A tryptophan flanked by two aspartates lies along one strand of the target, a bacterial Imm33-like domain-containing protein. Here it faces a 93-residue minibinder. Every structure and binding verdict below comes from computation, not experiment.

Target: MAFPASVIMAGKEQAAVGFEPSDHVCRRAGVLPSPVAPADKLGVSRQALSGEWPLNGVRLREDGTCGWYVWSGRTLSHDPDFFVPLHVEHLVEARPEVAPYLGLPPGWRFLLAPDHEDVWFDGSVLDGPNLV

Starting binder: LSEIIKHFKKNAIGNIYSGPVTTKSGKTMEVIINLSTRRIVAYSYDEDGKANTIVVDKDGLKVKGKPSKEQIEILKKLYENFDEVEKELKKLN

Co-folded model of the target and the binder:
């Protein structure tokens, strides 16, 4: 089963903005996609926008956002300003390599490095403290 | 082993530890240990900026590019001692 681009994005201009929905990651993980929209909000670290590795993602269960938090670099900061809000479309524009993973449902995580991906479920992020 | 990992830092979302590792010949790589997947990944860049990647997990060793033999041996040693490495990382962080 696949989610074509037209199901996620409603028109040429949205598809041309560079958001490319993909279900191959969800298929490999054995899960149904939980799609995000280009205008959905997520949390991202400034280093993730600058192209640093490794690129980490976790999807939490949240109201009002799609639940994704994406960061890069060696360590995660406890600084409350570490994550800044961003729309999905702007993250995908800055780091297109994350787009195939954003359909993973809450509880799922990814870690990207040059020529490598880890994708796994971590139920503890659904029951515990947020990012600290 | 503890000298290799003594400066590794924990990712605050749990089970990821990483840090730089420098071989005796002076080559540095970034090493990432994912306790949830039981996988160790290292990457480095050669002088042309091309990435070299080593992955070790239960399915064995995978190499992309041309990492040095010293880099590969370090990752193999870390993986062979994964339980000890995990205990040391948790103790240090």
């Amino acid at each position: 089963m696949a989610f074509p681009a037209s199901v996620i994005m409603a028109g040429k201009e949205q598809a041309a903005v560079g958001f490319e929905p993909s279900d191959h990651v969800c298929r490999r993980a054995g899960v149904l996609p939980s799609p995000v929209a280009p205008a959905d909000k997520l949390g991202v670290s400034r280093q993730a926008l600058s192209g640093e590795w490794p690129l980490n993602g976790v999807r939490l269960r949240e109201d009002g956002t799609c639940g994704w938090y994406v960061w890069s670099g060696r360590t995660l900061s406890h600084d409350p300003d570490f994550f800044v809000p961003l729309h999905v479309e702007h993250l995908v524009e800055a780091r297109p390599e994350v787009a195939p993973y954003l359909g993973l449902p809450p509880g799922w995580r990814f870690l990207l490095a040059p020529d490598h991906e880890d994708v796994w479920f971590d139920g503890s992020v659904l029951d515990g403290p947020n990012l600290v | 082993l503890s000298e290799i990992i003594k400066h590794f830092k924990k990712n605050a979302i749990g089970n990821i530890y990483s840090g730089p590792v420098t071989t005796k010949s002076g080559k540095t790589m970034e090493v990432i240990i994912n306790l949830s997947t039981r996988r160790i990944v290292a990457y480095s860049y050669d002088e042309d900026g091309k990435a070299n990647t080593i992955v070790v997990d239960k399915d064995g060793l995978k190499v992309k590019g041309k990492p040095s033999k010293e880099q590969i041996e370090i990752l193999k040693k870390l993986y062979e001692n994964f339980d000890e490495v995990e205990k040391e990382l948790k103790k240090l962080n």

Each mutant is built on the running best, initially the starting binder, and compared with it.

## Mutant 1

Does the binder gain or lose affinity with Ile13Trp + Glu30Gln + Thr53Tyr?

Prediction: It loses a great deal. No reliable binding arrangement emerges. Previously, Ile13 nestled among target residues including Trp71 and Leu76, Glu30 formed a salt bridge with target Arg74, and Thr53 hydrogen-bonded to the target backbone at Pro114. Crowding or the lost charge could be responsible.

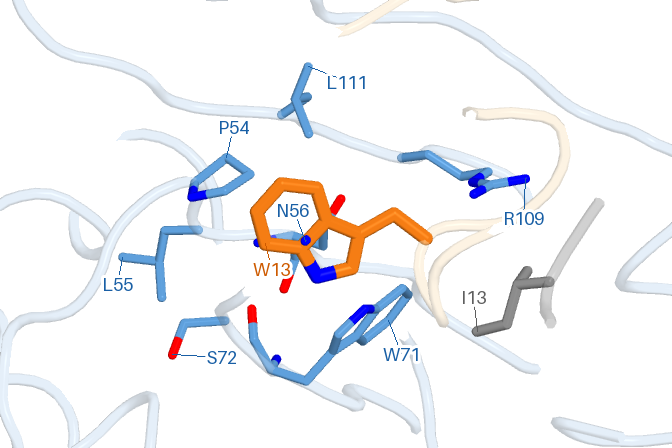
Ile13Trp overlaid on the earlier pose, with the old side chain gray, the new one orange and target residues, including Trp71 and Arg109, blue. In every panel, a dashed line is a polar contact in that particular model; the text goes by what most predictions agree on, which may be fewer bonds.

## Mutant 2

Is Ile5Asn harmful or helpful to the complex?

Prediction: Harmful. Neither side chain makes a lasting target contact from this position in the first helix, so contacts do not explain the loss.

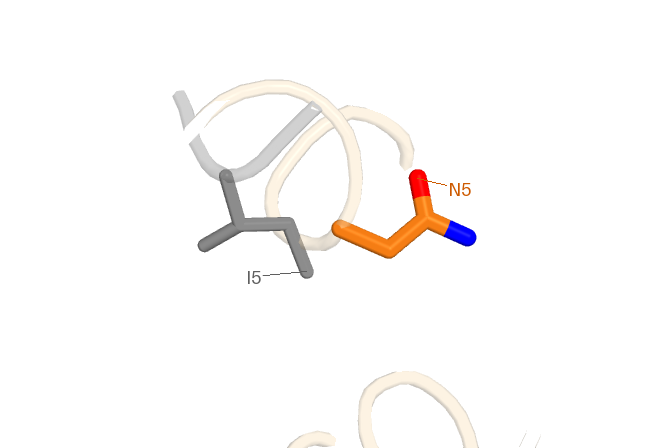
Ile5Asn, with no target residue near enough to draw.

## Mutant 3

Does Ser36Gln raise binding?

Prediction: It does, and this becomes the running best. Serine in this loop only rested against target Trp120. Glutamine touches and hydrogen-bonds to both Trp120 and Asp122, probably because its amide reaches farther. Meanwhile, binder Asn15 replaces the backbone of binder Ile13 as a hydrogen-bond partner for target Arg109.

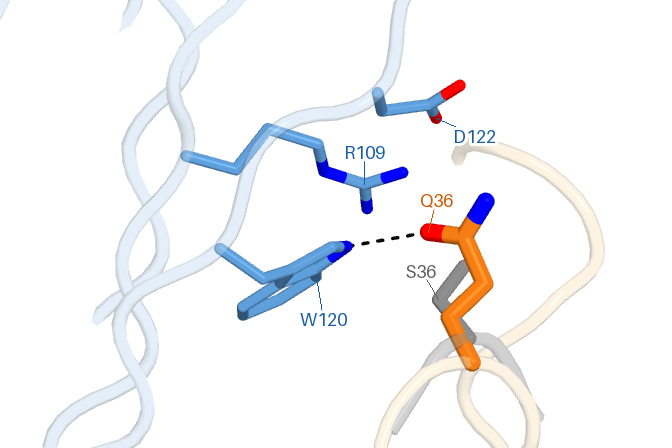
Ser36Gln beside target Arg109, Trp120 and Asp122.

## Mutant 4

After Asn11Gln + Pro20Ser + Val41Thr, how well does the binder bind?

Prediction: Probably far less well. Position 11 trades target Trp71 for backbone hydrogen bonds at Gly73 and Arg74, position 20 loses its hold on Arg74, and Thr41 adds a hydrogen bond to target His116. The new polar contacts may not repay the lost nonpolar packing.

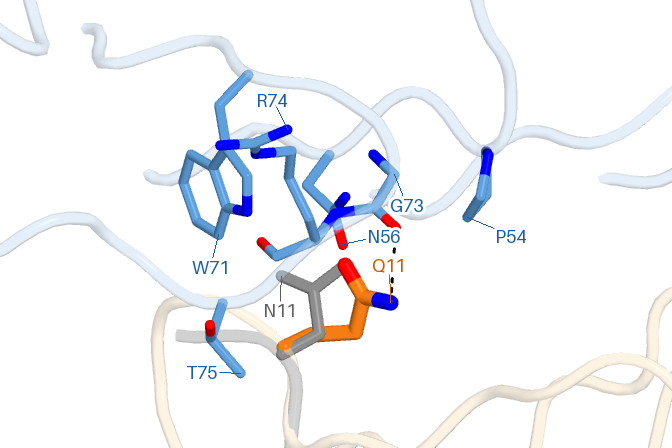
Asn11Gln near target Trp71, Gly73 and Arg74.

## Mutant 5

Does Ile5Asn + Phe8Leu + Val41Ile weaken binding?

Prediction: No, it strengthens it, and all three are carried forward. Helix positions 5 and 8 have no stable target partner before or after, while strand position 41 stays against target His116. The larger isoleucine may fit there more snugly, but its effect is not isolated. Ile5Asn, unfavorable alone, survives in this company.

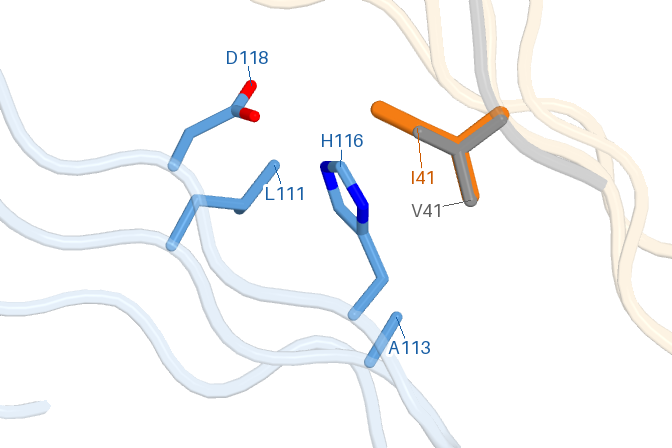
Val41Ile facing target Leu111, Ala113, His116 and Asp118.

## Mutant 6

Would Ile16Met count as an affinity-maturing change?

Prediction: No, it erodes affinity sharply. Both side chains lie against target Leu111 and Trp120, but binder Gln36 and Thr37 lose hydrogen bonds to target Arg109 and Asp118, respectively, despite gains elsewhere. Branched isoleucine may brace this strand better than flexible methionine.

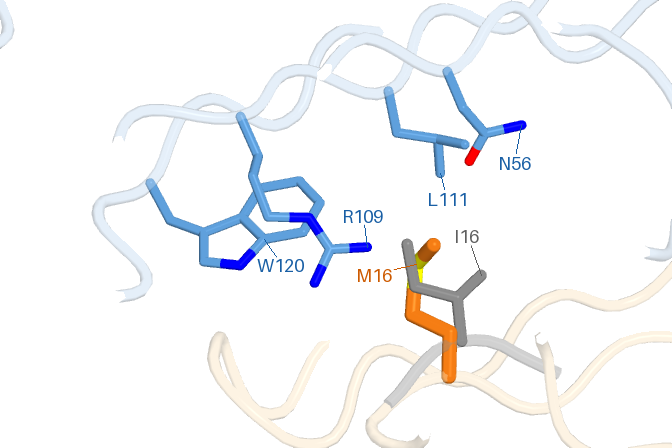
Ile16Met beside target Leu111 and Trp120.

## Mutant 7

Is affinity gained or lost with Ala51Phe?

Prediction: Lost, by a wide margin. Alanine on this strand just grazed target Pro114 and Asp115. Phenylalanine presses on Pro114 and the binder shifts, losing contacts with target Trp53 and Trp71. There seems to be little room for a ring.

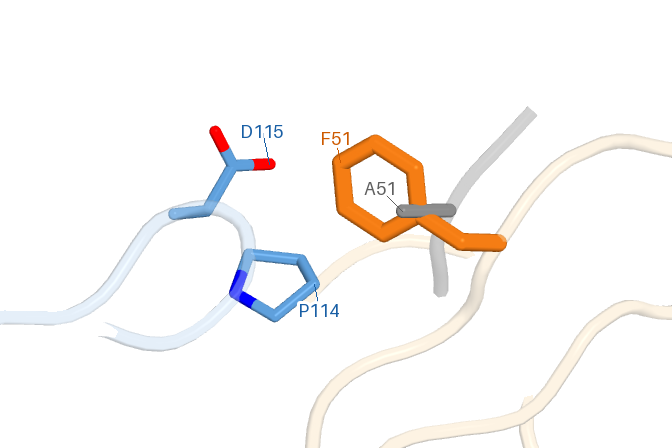
Ala51Phe next to target Pro114 and Asp115.

## Mutant 8

Does Asn34Trp help or harm the complex?

Prediction: It harms it severely. Asparagine hydrogen-bonded to target Asp118 and touched Trp120, whereas the mutant cannot be placed on the target with confidence. Tryptophan is probably too large for this polar strand position.

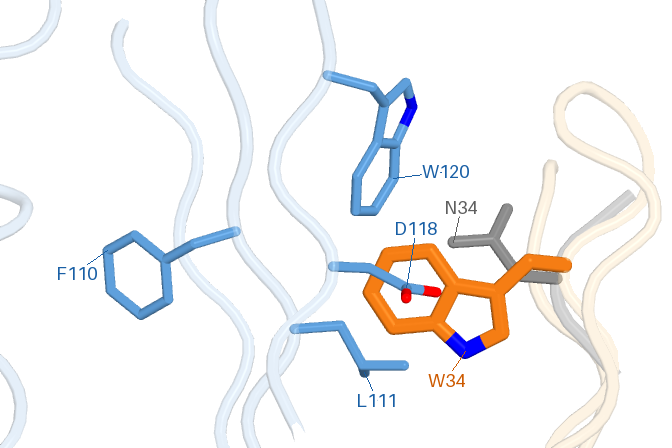
Asn34Trp overlaid on the earlier pose, near target Leu111, Asp118 and Trp120.

## Mutant 9

Does Leu1Arg + Leu8Arg + Arg39Phe improve binding?

Prediction: No, it lowers it greatly. Position 1 remains unengaged, and Arg8 newly reaches the target loop from Leu76 to His78. Phe39 still meets target His116 and Asp118 but cannot keep arginine's salt bridge to Asp118. Leaving that carboxylate beside a nonpolar ring is one plausible cost.

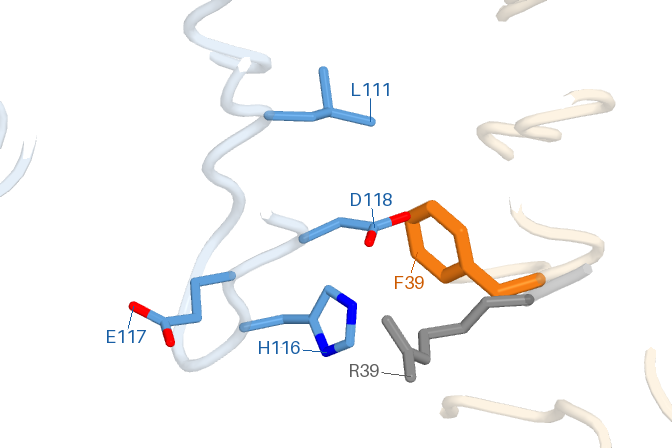
Arg39Phe beside target His116 and Asp118.

## Mutant 10

How well does the binder hold on after Lys9Ala + Ala12Met + Gln36Lys?

Prediction: Probably less well. Ala9 picks up target His78, and Met12 extends beyond target Trp71 to Val58, Leu76 and Arg109. Lys36 forms a salt bridge with target Asp122 but forfeits glutamine's hydrogen bonds to Arg109 and Trp120. An amide, which both donates and accepts, may suit this spot better.

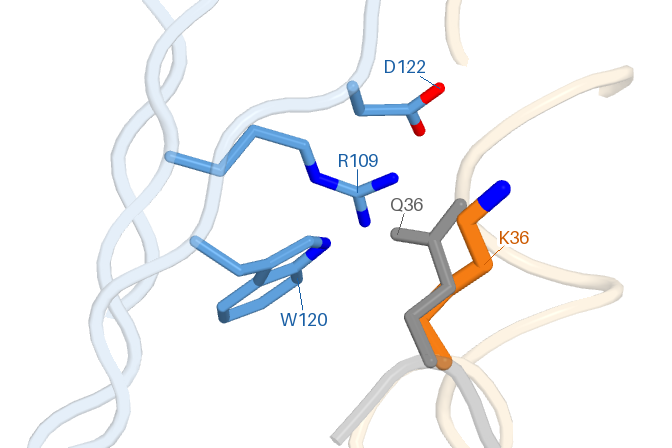
Gln36Lys among target Arg109, Trp120 and Asp122.

## Mutant 11

Does Ile13Ser weaken binding?

Prediction: No, binding looks about the same, and the running best keeps Ile13. By now this helix residue only brushes target Leu76. Serine hydrogen-bonds to target Arg109, but binder Asn15 loses its own bond there and binder Tyr45 loses one to target Trp53, so the changes may cancel.

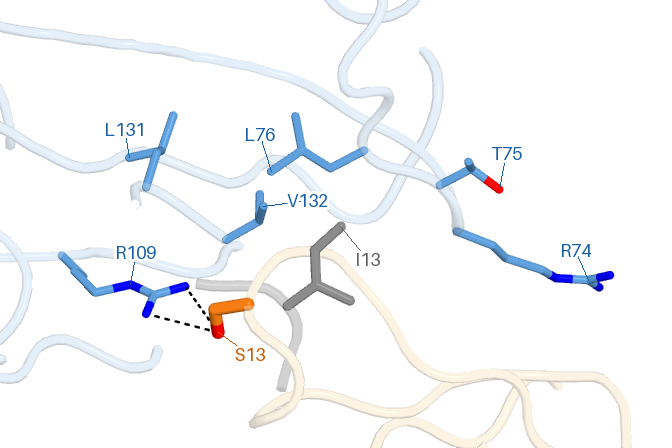
Ile13Ser near target Leu76, Arg109 and Leu131.

## Mutant 12

Would His7Phe mature affinity?

Prediction: Yes, and it joins the running best. Histidine had no settled partner, while phenylalanine lies against target Val125, Gly128 and Pro129. Binder Asn5 and Ile13 also reach target Pro80 and Phe83, respectively, though some packing elsewhere is lost. Covering a nonpolar patch plausibly anchors the first helix.

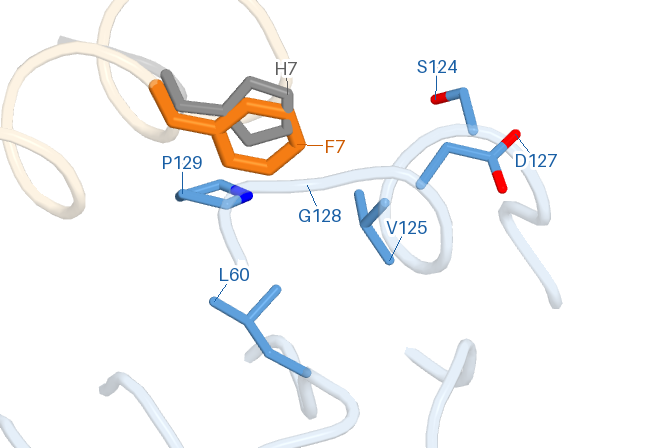
His7Phe beside target Val125, Gly128 and Pro129.

## Mutant 13

Does the Tyr43Phe mutant gain or lose affinity?

Prediction: It loses affinity. This strand residue keeps its contacts with target Trp53 and Pro114 and even adds Ala113. The hydroxyl appears to matter, although these contacts do not show why.

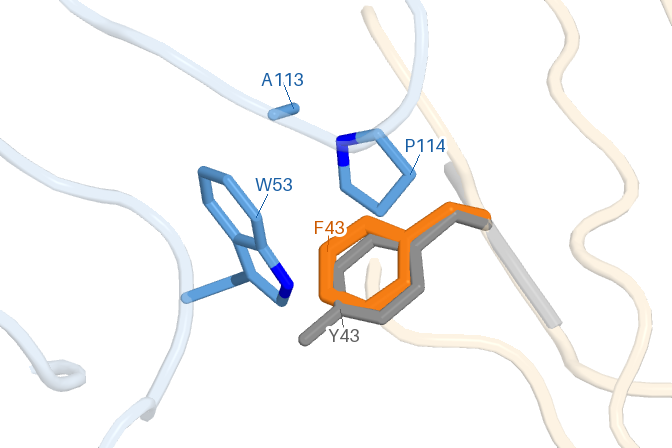
Tyr43Phe with target Trp53, Ala113 and Pro114.

## Mutant 14

Is Ile41Lys helpful or harmful to the complex?

Prediction: Very harmful. Isoleucine sat against target His116, and with lysine no convincing complex forms in the model. Burying a charge at this packing position is the likely penalty.

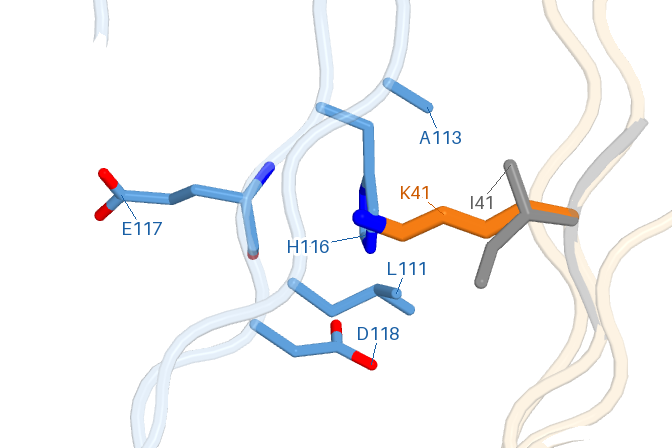
Ile41Lys overlaid on the earlier pose, near target Leu111, His116 and Asp118.

## Mutant 15

Does Pro20Asp + Glu30Tyr + Val55His raise binding?

Prediction: No, binding falls steeply. The salt bridge to target Arg74 moves from position 30 to Asp20, replacing proline's packing, while Tyr30 leans on target Pro54 and Arg74. His55 scarcely reaches target His116, where valine made good contact. Keeping a salt bridge is apparently not enough, though no single substitution can be blamed.

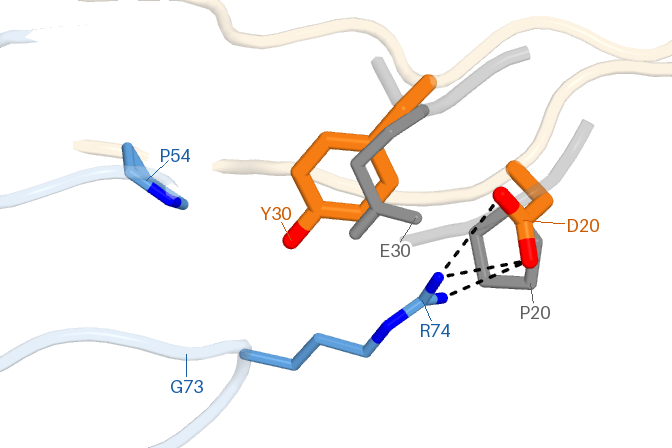
Glu30Tyr and Pro20Asp around target Pro54, Gly73 and Arg74.

## Mutant 16

After Leu1Asn, how well does the binder bind?

Prediction: Probably better, and the substitution is kept. Leucine at the binder's tip touched target Phe83, whereas asparagine has no persistent partner. The contacts leave this gain unexplained.

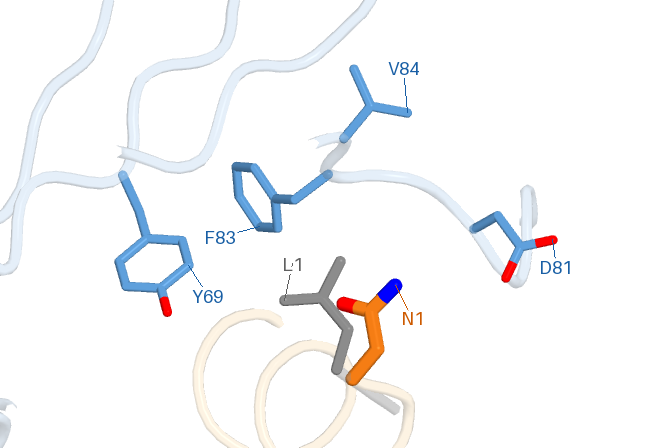
Leu1Asn near target Tyr69, Asp81 and Phe83.

## What the target wants

The overall best is mutant 16, carrying Leu1Asn + Ile5Asn + His7Phe + Phe8Leu + Ser36Gln + Val41Ile. It is predicted to bind far better than the start, through a confidently modelled interface.

Final binder: NSEINKFLKKNAIGNIYSGPVTTKSGKTMEVIINLQTRRIIAYSYDEDGKANTIVVDKDGLKVKGKPSKEQIEILKKLYENFDEVEKELKKLN

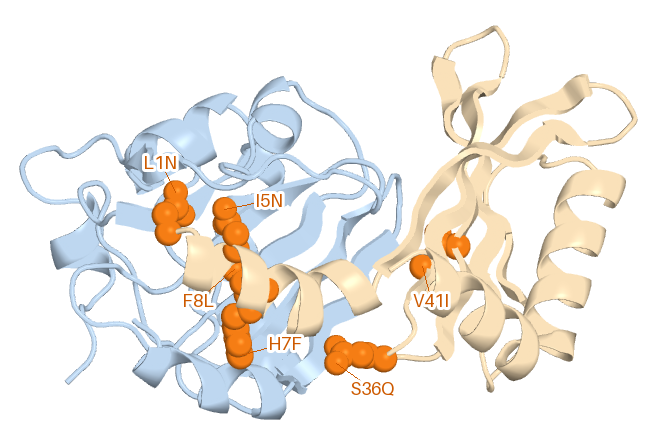
The whole final complex, with the target pale blue, the binder pale orange and side chains that differ from the start as orange spheres.

The predictions favor a polar network around target Trp120. Binder Gln36 links it with target Arg109 and Asp122, while binder Asn34, Thr37 and positively charged Arg39 engage target Asp118. Alongside, they favor branched nonpolar binder residues: Ile16 against Trp120, and Ile41 and Val55 against His116. Binder Tyr43 is preferred beside target Trp53 and Pro114, and binder Pro20 and Glu30 remain the partners of target Arg74. On the binder's first helix, aromatic Phe7 covers target Val125 and Gly128, and Leu8 ends up against target Leu60, Tyr69 and Phe83.

The predictions argue against bulky rings at binder positions 34 and 51, lysine at 41, methionine at 16 and removal of the hydroxyl at 43. Extra contacts alone are a poor guide, since several mutants add them and are still expected to bind less well.